This site asks a binder to solve two chemical problems at once: covering a greasy patch of leucine, valine, isoleucine and phenylalanine, and satisfying the polar side chains and exposed backbone around it. The target is a DUF1659 domain-containing protein from Clostridium, possibly just one domain of it, and the binder is a nanobody. All structures and binding outcomes here are computed predictions, not assay measurements.

Target sequence: MEITTLTKKSLVLKYEVYNPEEDKNIPTSQKFSNIKTNASDEALKNVGEKLAVLINSTGVFIKKEENYIFD

Starting nanobody: QVQLVESGGGLVQAGGSLTLSCVASGRTSSINSMGWFRQAPGKEREFVAAINWNGGSTNYADSVKGRFTISRDDAKNTVYLQMNSLKPEETAVYYCAAVAPIDEYDPYDFDLYWGQGTQVTVSS

The predicted pose of the binder on its target:
């Protein structure tokens, strides 16, 4: 018997972007929440990799975020 | 939401050139980046090239570096892919893709948008 319900699944890409005005790398993230809650980890990783190359960033850390509510 | 329309595909002989275009419409002011993927029969869709809207930096798949060039025209909301020295193994459907906010009410949440694709056929 489940006591929680998964309500939202998101990908978050975390990376750094060089800021020439400050001469340093700035932590940056982009969130993608239009994800089916039943998506497999393999599907999420594949989508995350496509996003990483599109945003032209190196060292991208791909996170899965899940939100639950108590029943 | 963003709509993407590709054009410029066709039949070309090996060693030839084509230019693909992708016109973005809808809520285009917040586009983060655009790029091209391709899918050959029986294969996974693979990355080709991308351009970041802020600063204009580009990224290419290793297999196309030096032969393909991605560029953009901000006034027309259009991205171009110049493809030179084409090889038969580059026969595929080429898809335009964009990263942009889901809607105006949630501009901090993004989605990946796709065009319908344009066929490129490179004959040997």

Numbering is sequential along each chain, not by an antibody scheme. In the starting model, the nanobody's framework and loops surround the target's helical Val53 and Leu54, while CDR3 runs alongside target Lys31 to Asn34. Every mutation is in the nanobody and is judged against the running best, initially the starting design.

## Step 1: N59H and A97Y

Asn59 in CDR2 hydrogen-bonds to the backbone of target Val53 and rests against target Asn56, while Ala97 in CDR3 touches target Leu54. The pair is strongly disfavored by the calculation. No reliable pose emerges; a tyrosine may simply not fit where alanine meets the helix.

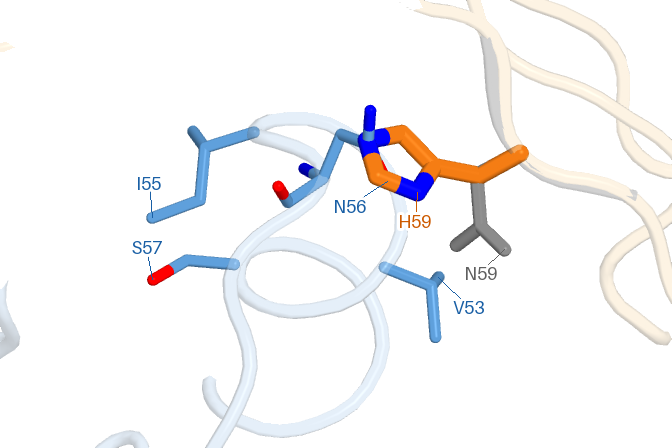
N59H overlaid on the earlier pose near target Val53 and Asn56, with the old side chain gray, the new one orange and target residues blue. Throughout, dashed lines are the polar contacts of just the one model drawn; the text counts only contacts that most of the models share.

## Step 2: A50T and L112M

Ala50 in CDR2 lies against target Leu54, and Leu112 in CDR3 against target Leu51. Predicted binding is much weaker. The model cannot place the variant confidently, so it is only a guess that these hydrophobic contacts resist reshaping.

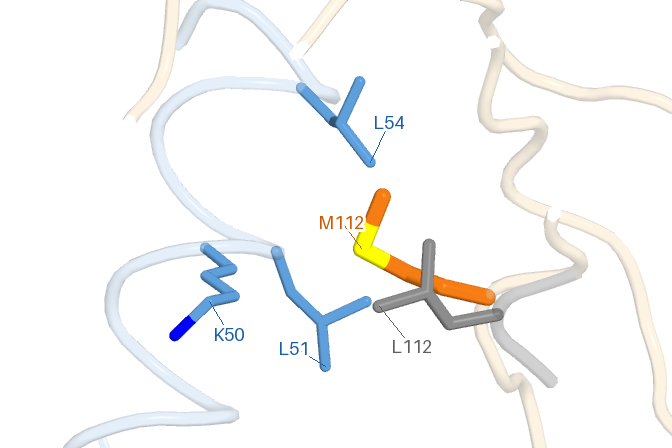
L112M overlaid on the earlier pose near target Lys50, Leu51 and Leu54.

## Step 3: S33R and A50V

The nanobody's Ser33, in CDR1, hydrogen-bonds to the backbone of target Leu54, the residue Ala50 also touches. These mutations are predicted to impair binding severely, and the pose becomes uncertain. Both add bulk around one leucine, which suggests crowding.

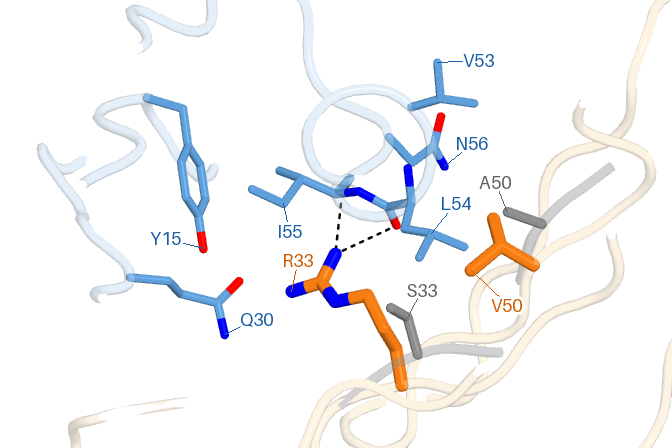
S33R and A50V near target Val53, Leu54 and Ile55.

## Step 4: V99I and Y108D

In CDR3, Val99 packs against target Phe32 and Leu54, while Tyr108 only grazes target Lys31. The calculation favors this pair, which becomes the running best. Ile99 keeps valine's partners and also reaches target Leu51 and Ile55, and the nanobody's Ser33 now packs against Leu54. Asp108 remains peripheral. The extra methylene plausibly fills a hydrophobic gap, though a negative charge near Lys31 could also contribute.

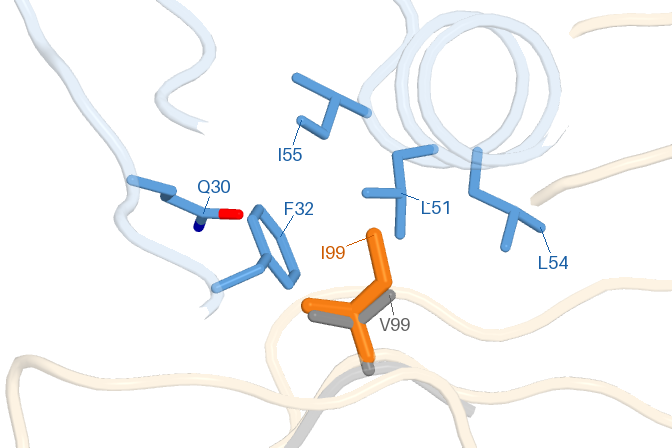
V99I among target Phe32, Leu51, Leu54 and Ile55.

## Step 5: N32Y and F110H

Asn32 in CDR1 hydrogen-bonds to target Gln30. Phe110 in CDR3 packs against target Gln30 and Phe32 and pairs its backbone with that of target Lys31. Predicted binding is stronger, and both mutations are carried forward. Tyr32 hydrogen-bonds to target Tyr15 and lies against Tyr15, Gln30 and Ile55, while His110 preserves the phenylalanine's contacts. Tyrosine's broader surface is the likelier explanation, but the two effects are not separated.

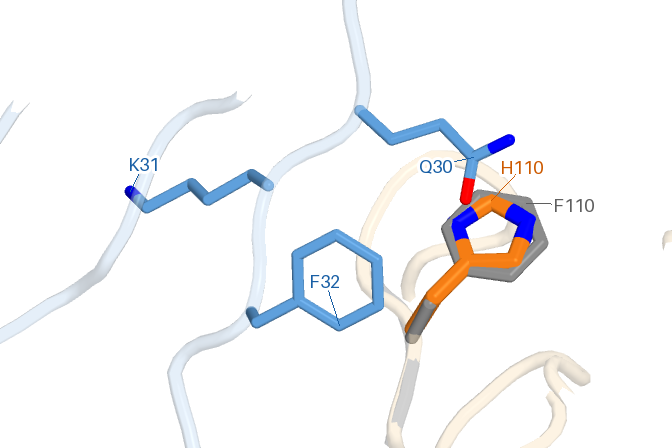
F110H beside target Gln30, Lys31 and Phe32.

## Step 6: D108S and D109I

Asp108 brushes target Lys31, whereas its CDR3 neighbor Asp109 packs against target Ser33 and hydrogen-bonds to its side chain and backbone. The change is predicted to be highly deleterious. Ser108 stays marginal, Ile109 makes only glancing contact with target Lys31 and Ser33, and Ile99 loses target Ile55. A hydrocarbon side chain cannot accept aspartate's hydrogen bonds, which probably accounts for much of the loss.

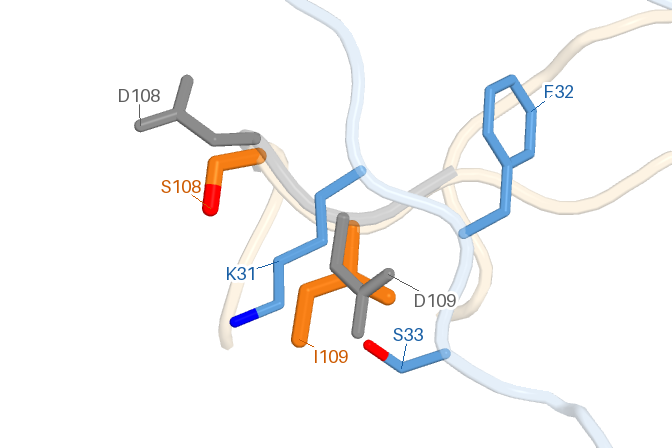
D108S and D109I beside target Lys31, Phe32 and Ser33.

## Step 7: N54R and D109S

Asn54 in CDR2 hardly reaches target Val17, and Asp109 holds target Ser33 as before. Predicted binding falls sharply. Arg54 finds no consistent partner, and Ser109 keeps a hydrogen bond to the target serine's side chain but not its backbone. Polarity alone may be insufficient at 109, although the arginine could carry its own cost.

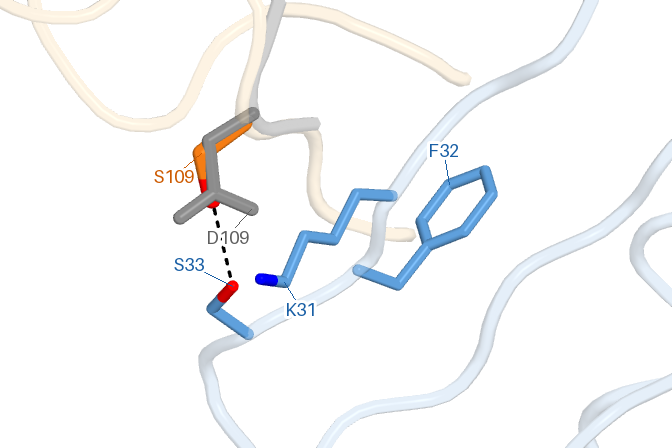
D109S beside target Lys31, Phe32 and Ser33.

## Step 8: G35S and L112I

Gly35 in CDR1 skims target Leu54, and Leu112 rests on target Leu51. The calculation strongly disfavors the pair and offers no dependable pose. Adding a side chain at 35, or moving the branch point at 112, might disturb close packing against the helix.

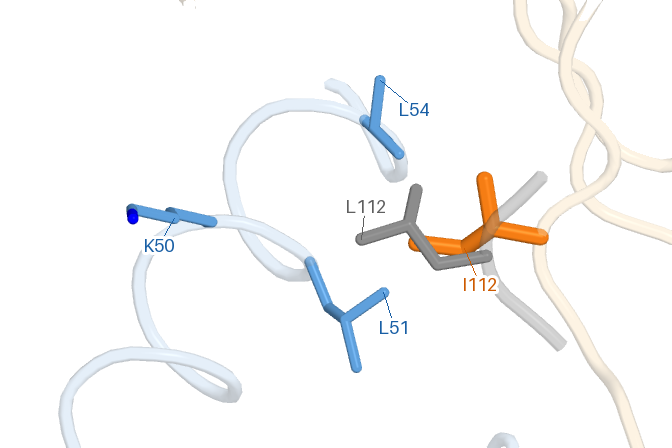
L112I near target Lys50, Leu51 and Leu54.

## Step 9: M34A and N52F

Met34 in CDR1 makes slight contact with target Leu54, and Asn52 in CDR2 hydrogen-bonds to the backbone of target Ile55. Together the mutations are predicted to improve binding, giving a new running best. Ala34 remains marginal, but Phe52 spreads across target Leu54, Ile55 and Asn56. Tyr32 also changes partners, giving up target Tyr15 and Gln30 and hydrogen-bonding to the backbone of Asn56. Aromatic packing appears to outweigh the lost hydrogen bond at 52, though M34A may share the credit.

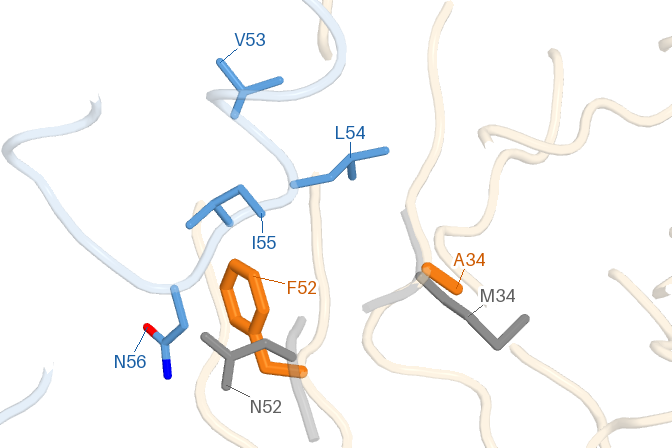
N52F and M34A near target Leu54, Ile55 and Asn56.

## Step 10: Y32S and S33T

Tyr32 now packs on target Ile55 and bonds to the target's Asn56 backbone, while the nanobody's Ser33 bonds to the target's Leu54 backbone. Predicted binding is far weaker, with no trustworthy pose. Both replacements keep a hydroxyl, but serine lacks tyrosine's reach and threonine adds a methyl group, so geometry may be the problem.

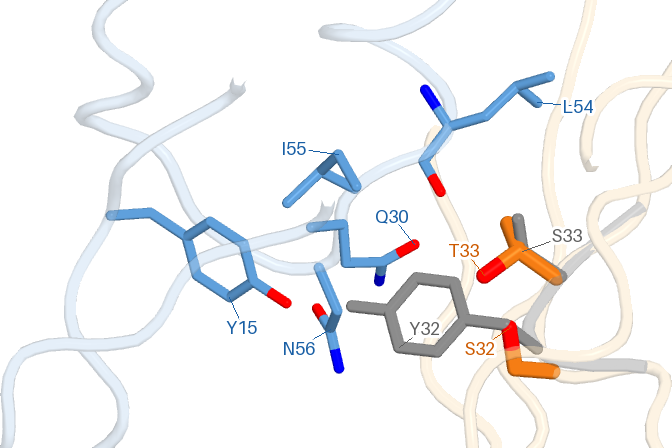
Y32S and S33T overlaid on the earlier pose near target Leu54, Ile55 and Asn56.

## Step 11: F52L and S57L

Phe52 covers target Leu54 through Asn56, and the nanobody's Ser57, also in CDR2, hydrogen-bonds to that asparagine. The double leucine is predicted to be very deleterious. Its placement is uncertain, but losing either the flat ring or the hydroxyl could be responsible.

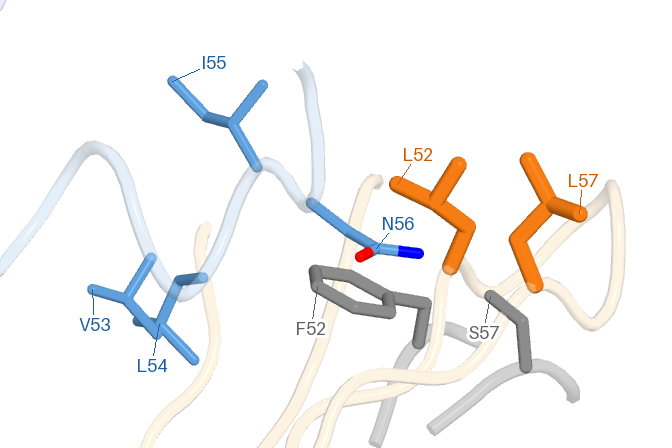
F52L and S57L near target Leu54, Ile55 and Asn56.

## Step 12: F52Y and H110D

Phe52 sits at the end of the target helix, while His110 lies against target Gln30 and Phe32 and pairs with the Lys31 backbone. This combination is heavily disfavored by the calculation, and no pose is convincing. Aspartate would put a charge beside the target's phenyl ring, so the result need not count against tyrosine at 52.

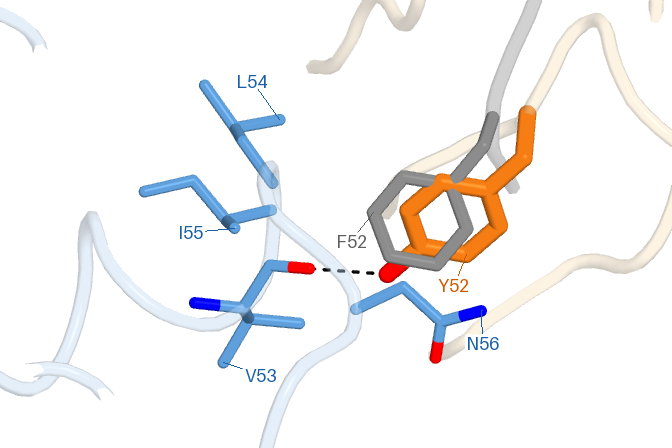
F52Y near target Leu54, Ile55 and Asn56.

## Step 13: I99L and D108I

Ile99 contacts target Phe32, Leu51 and Leu54, and in the running best Asp108 makes a backbone hydrogen bond with the target's Lys31 backbone. The mutations are predicted to impair binding greatly. Without a reliable pose the cause is unclear: position 99 may prefer the beta branching of valine and isoleucine, or isoleucine at 108 may distort the loop.

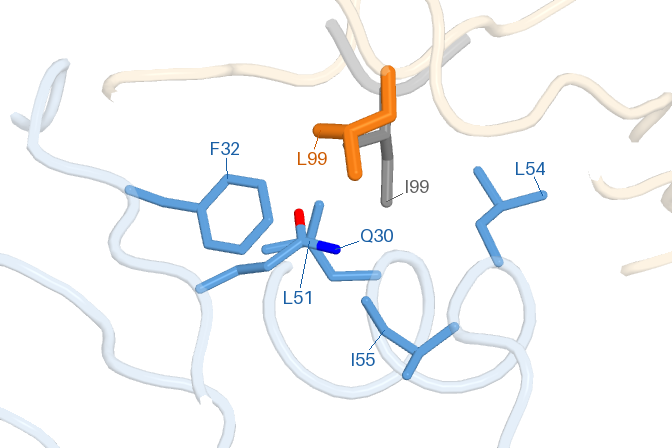
I99L overlaid on the earlier pose among target Phe32, Leu51 and Leu54.

## Step 14: Y32N and F52N

Both original asparagines return, replacing rings that pack against target Ile55 and contact its neighbors. Predicted binding drops steeply. Asn52 recovers its hydrogen bond to the Ile55 backbone, and the nanobody's Ala50, Thr58 and Asn59 regain contacts with target Leu54 or Asn56, but Asn32 scarcely touches target Gln30. These restored contacts seem a poor exchange for the aromatic pair.

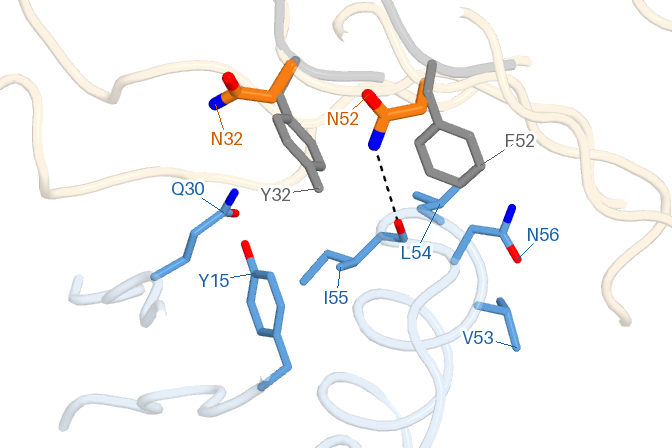
Y32N and F52N near target Gln30, Leu54, Ile55 and Asn56.

## Step 15: F52E and D109F

Phe52 lies on the largely hydrophobic end of the target helix, and Asp109 hydrogen-bonds to target Ser33. The calculation disfavors the result by a wide margin and leaves the pose unresolved. Each mutation plausibly mismatches its surroundings, putting charge against hydrocarbon and a phenyl ring against hydrogen-bond donors.

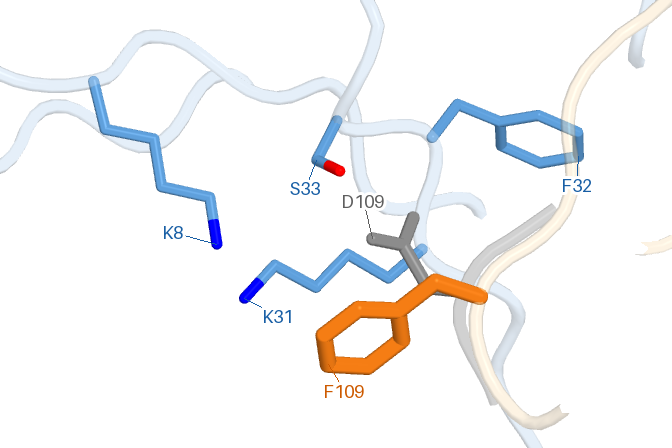
D109F overlaid on the earlier pose near target Lys31, Phe32 and Ser33.

## Step 16: D109T and H110E

Asp109 and His110 together engage target Gln30 through Ser33. Predicted binding is much weaker, and the complex cannot be modelled with confidence. Shifting the carboxylate along by one residue probably suits neither position, since it leaves the target serine's vicinity and displaces a ring from target Phe32.

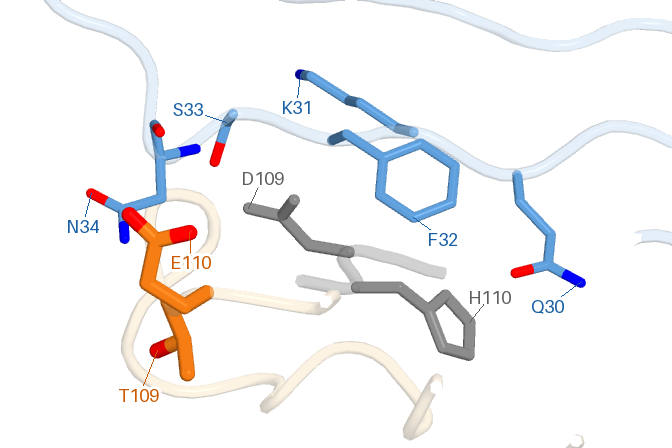
D109T and H110E overlaid on the earlier pose along target Gln30 to Asn34.

## Step 17: Y32K and D111E

Tyr32 engages target Ile55 and Asn56, while Asp111 in CDR3 packs against and hydrogen-bonds to target Asn34. The pair is predicted to be strongly deleterious. Glu111 keeps aspartate's contacts, but Lys32 merely grazes target Gln30. Nearby, Asp108 shifts its backbone hydrogen bond from target Lys31 to Gln30, and Asp109 packs against target Ser33. Losing the tyrosine is the more visible cost, though the CDR3 rearrangement may matter too.

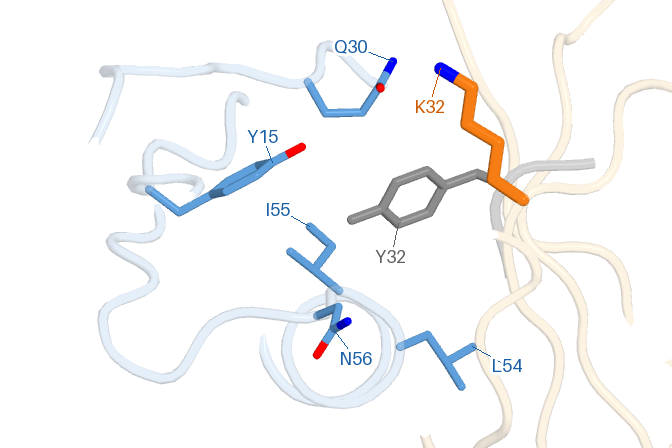
Y32K near target Gln30, Ile55 and Asn56.

## What the target wants

The best design overall comes from step 9 and carries N32Y, M34A, N52F, V99I, Y108D and F110H. Its modelled interface is confident, and its predicted binding is far stronger than at the start.

Final nanobody: QVQLVESGGGLVQAGGSLTLSCVASGRTSSIYSAGWFRQAPGKEREFVAAIFWNGGSTNYADSVKGRFTISRDDAKNTVYLQMNSLKPEETAVYYCAAIAPIDEYDPDDHDLYWGQGTQVTVSS

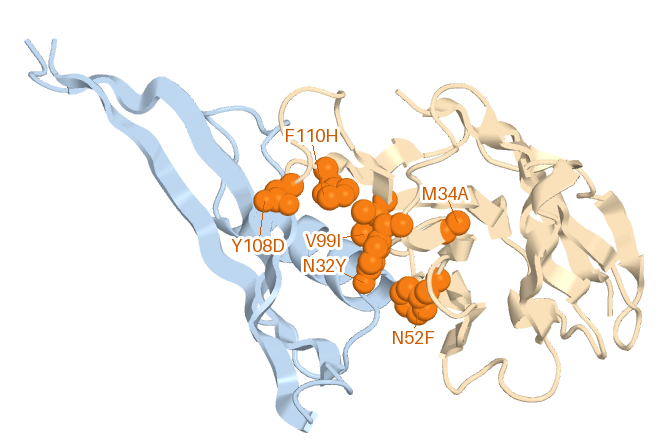
The final complex, with the target pale blue, the nanobody pale orange and side chains that differ from the start as orange spheres.

The predictions favor a closely fitted hydrophobic center. The nanobody's Ile99 meets target Phe32, Leu51 and Leu54, and Leu112 meets target Leu51. Framework residues Phe37, Phe47 and Trp114, never varied here, cover the helix around target Lys50 and Val53. Aromatic side chains are favored at nanobody positions 32 and 52, against target Ile55 and Asn56, with the nanobody's Ser33 and Ser57 supplying hydrogen bonds nearby.

Along the target's strand and adjoining loop, the favored design pairs the backbone at nanobody positions 108 and 110 with target Lys31. It keeps a ring at 110 against target Phe32, aspartate at 109 for target Ser33, and Asp111 and Ile102 against target Asn34.

The calculations argue against replacing Asp109, putting an acid at 110, removing the rings at 32 and 52, enlarging the nanobody's small residues around target Leu54, or assuming leucine and isoleucine are interchangeable. Because mutations came in pairs, these preferences are inferences about individual positions rather than isolated effects.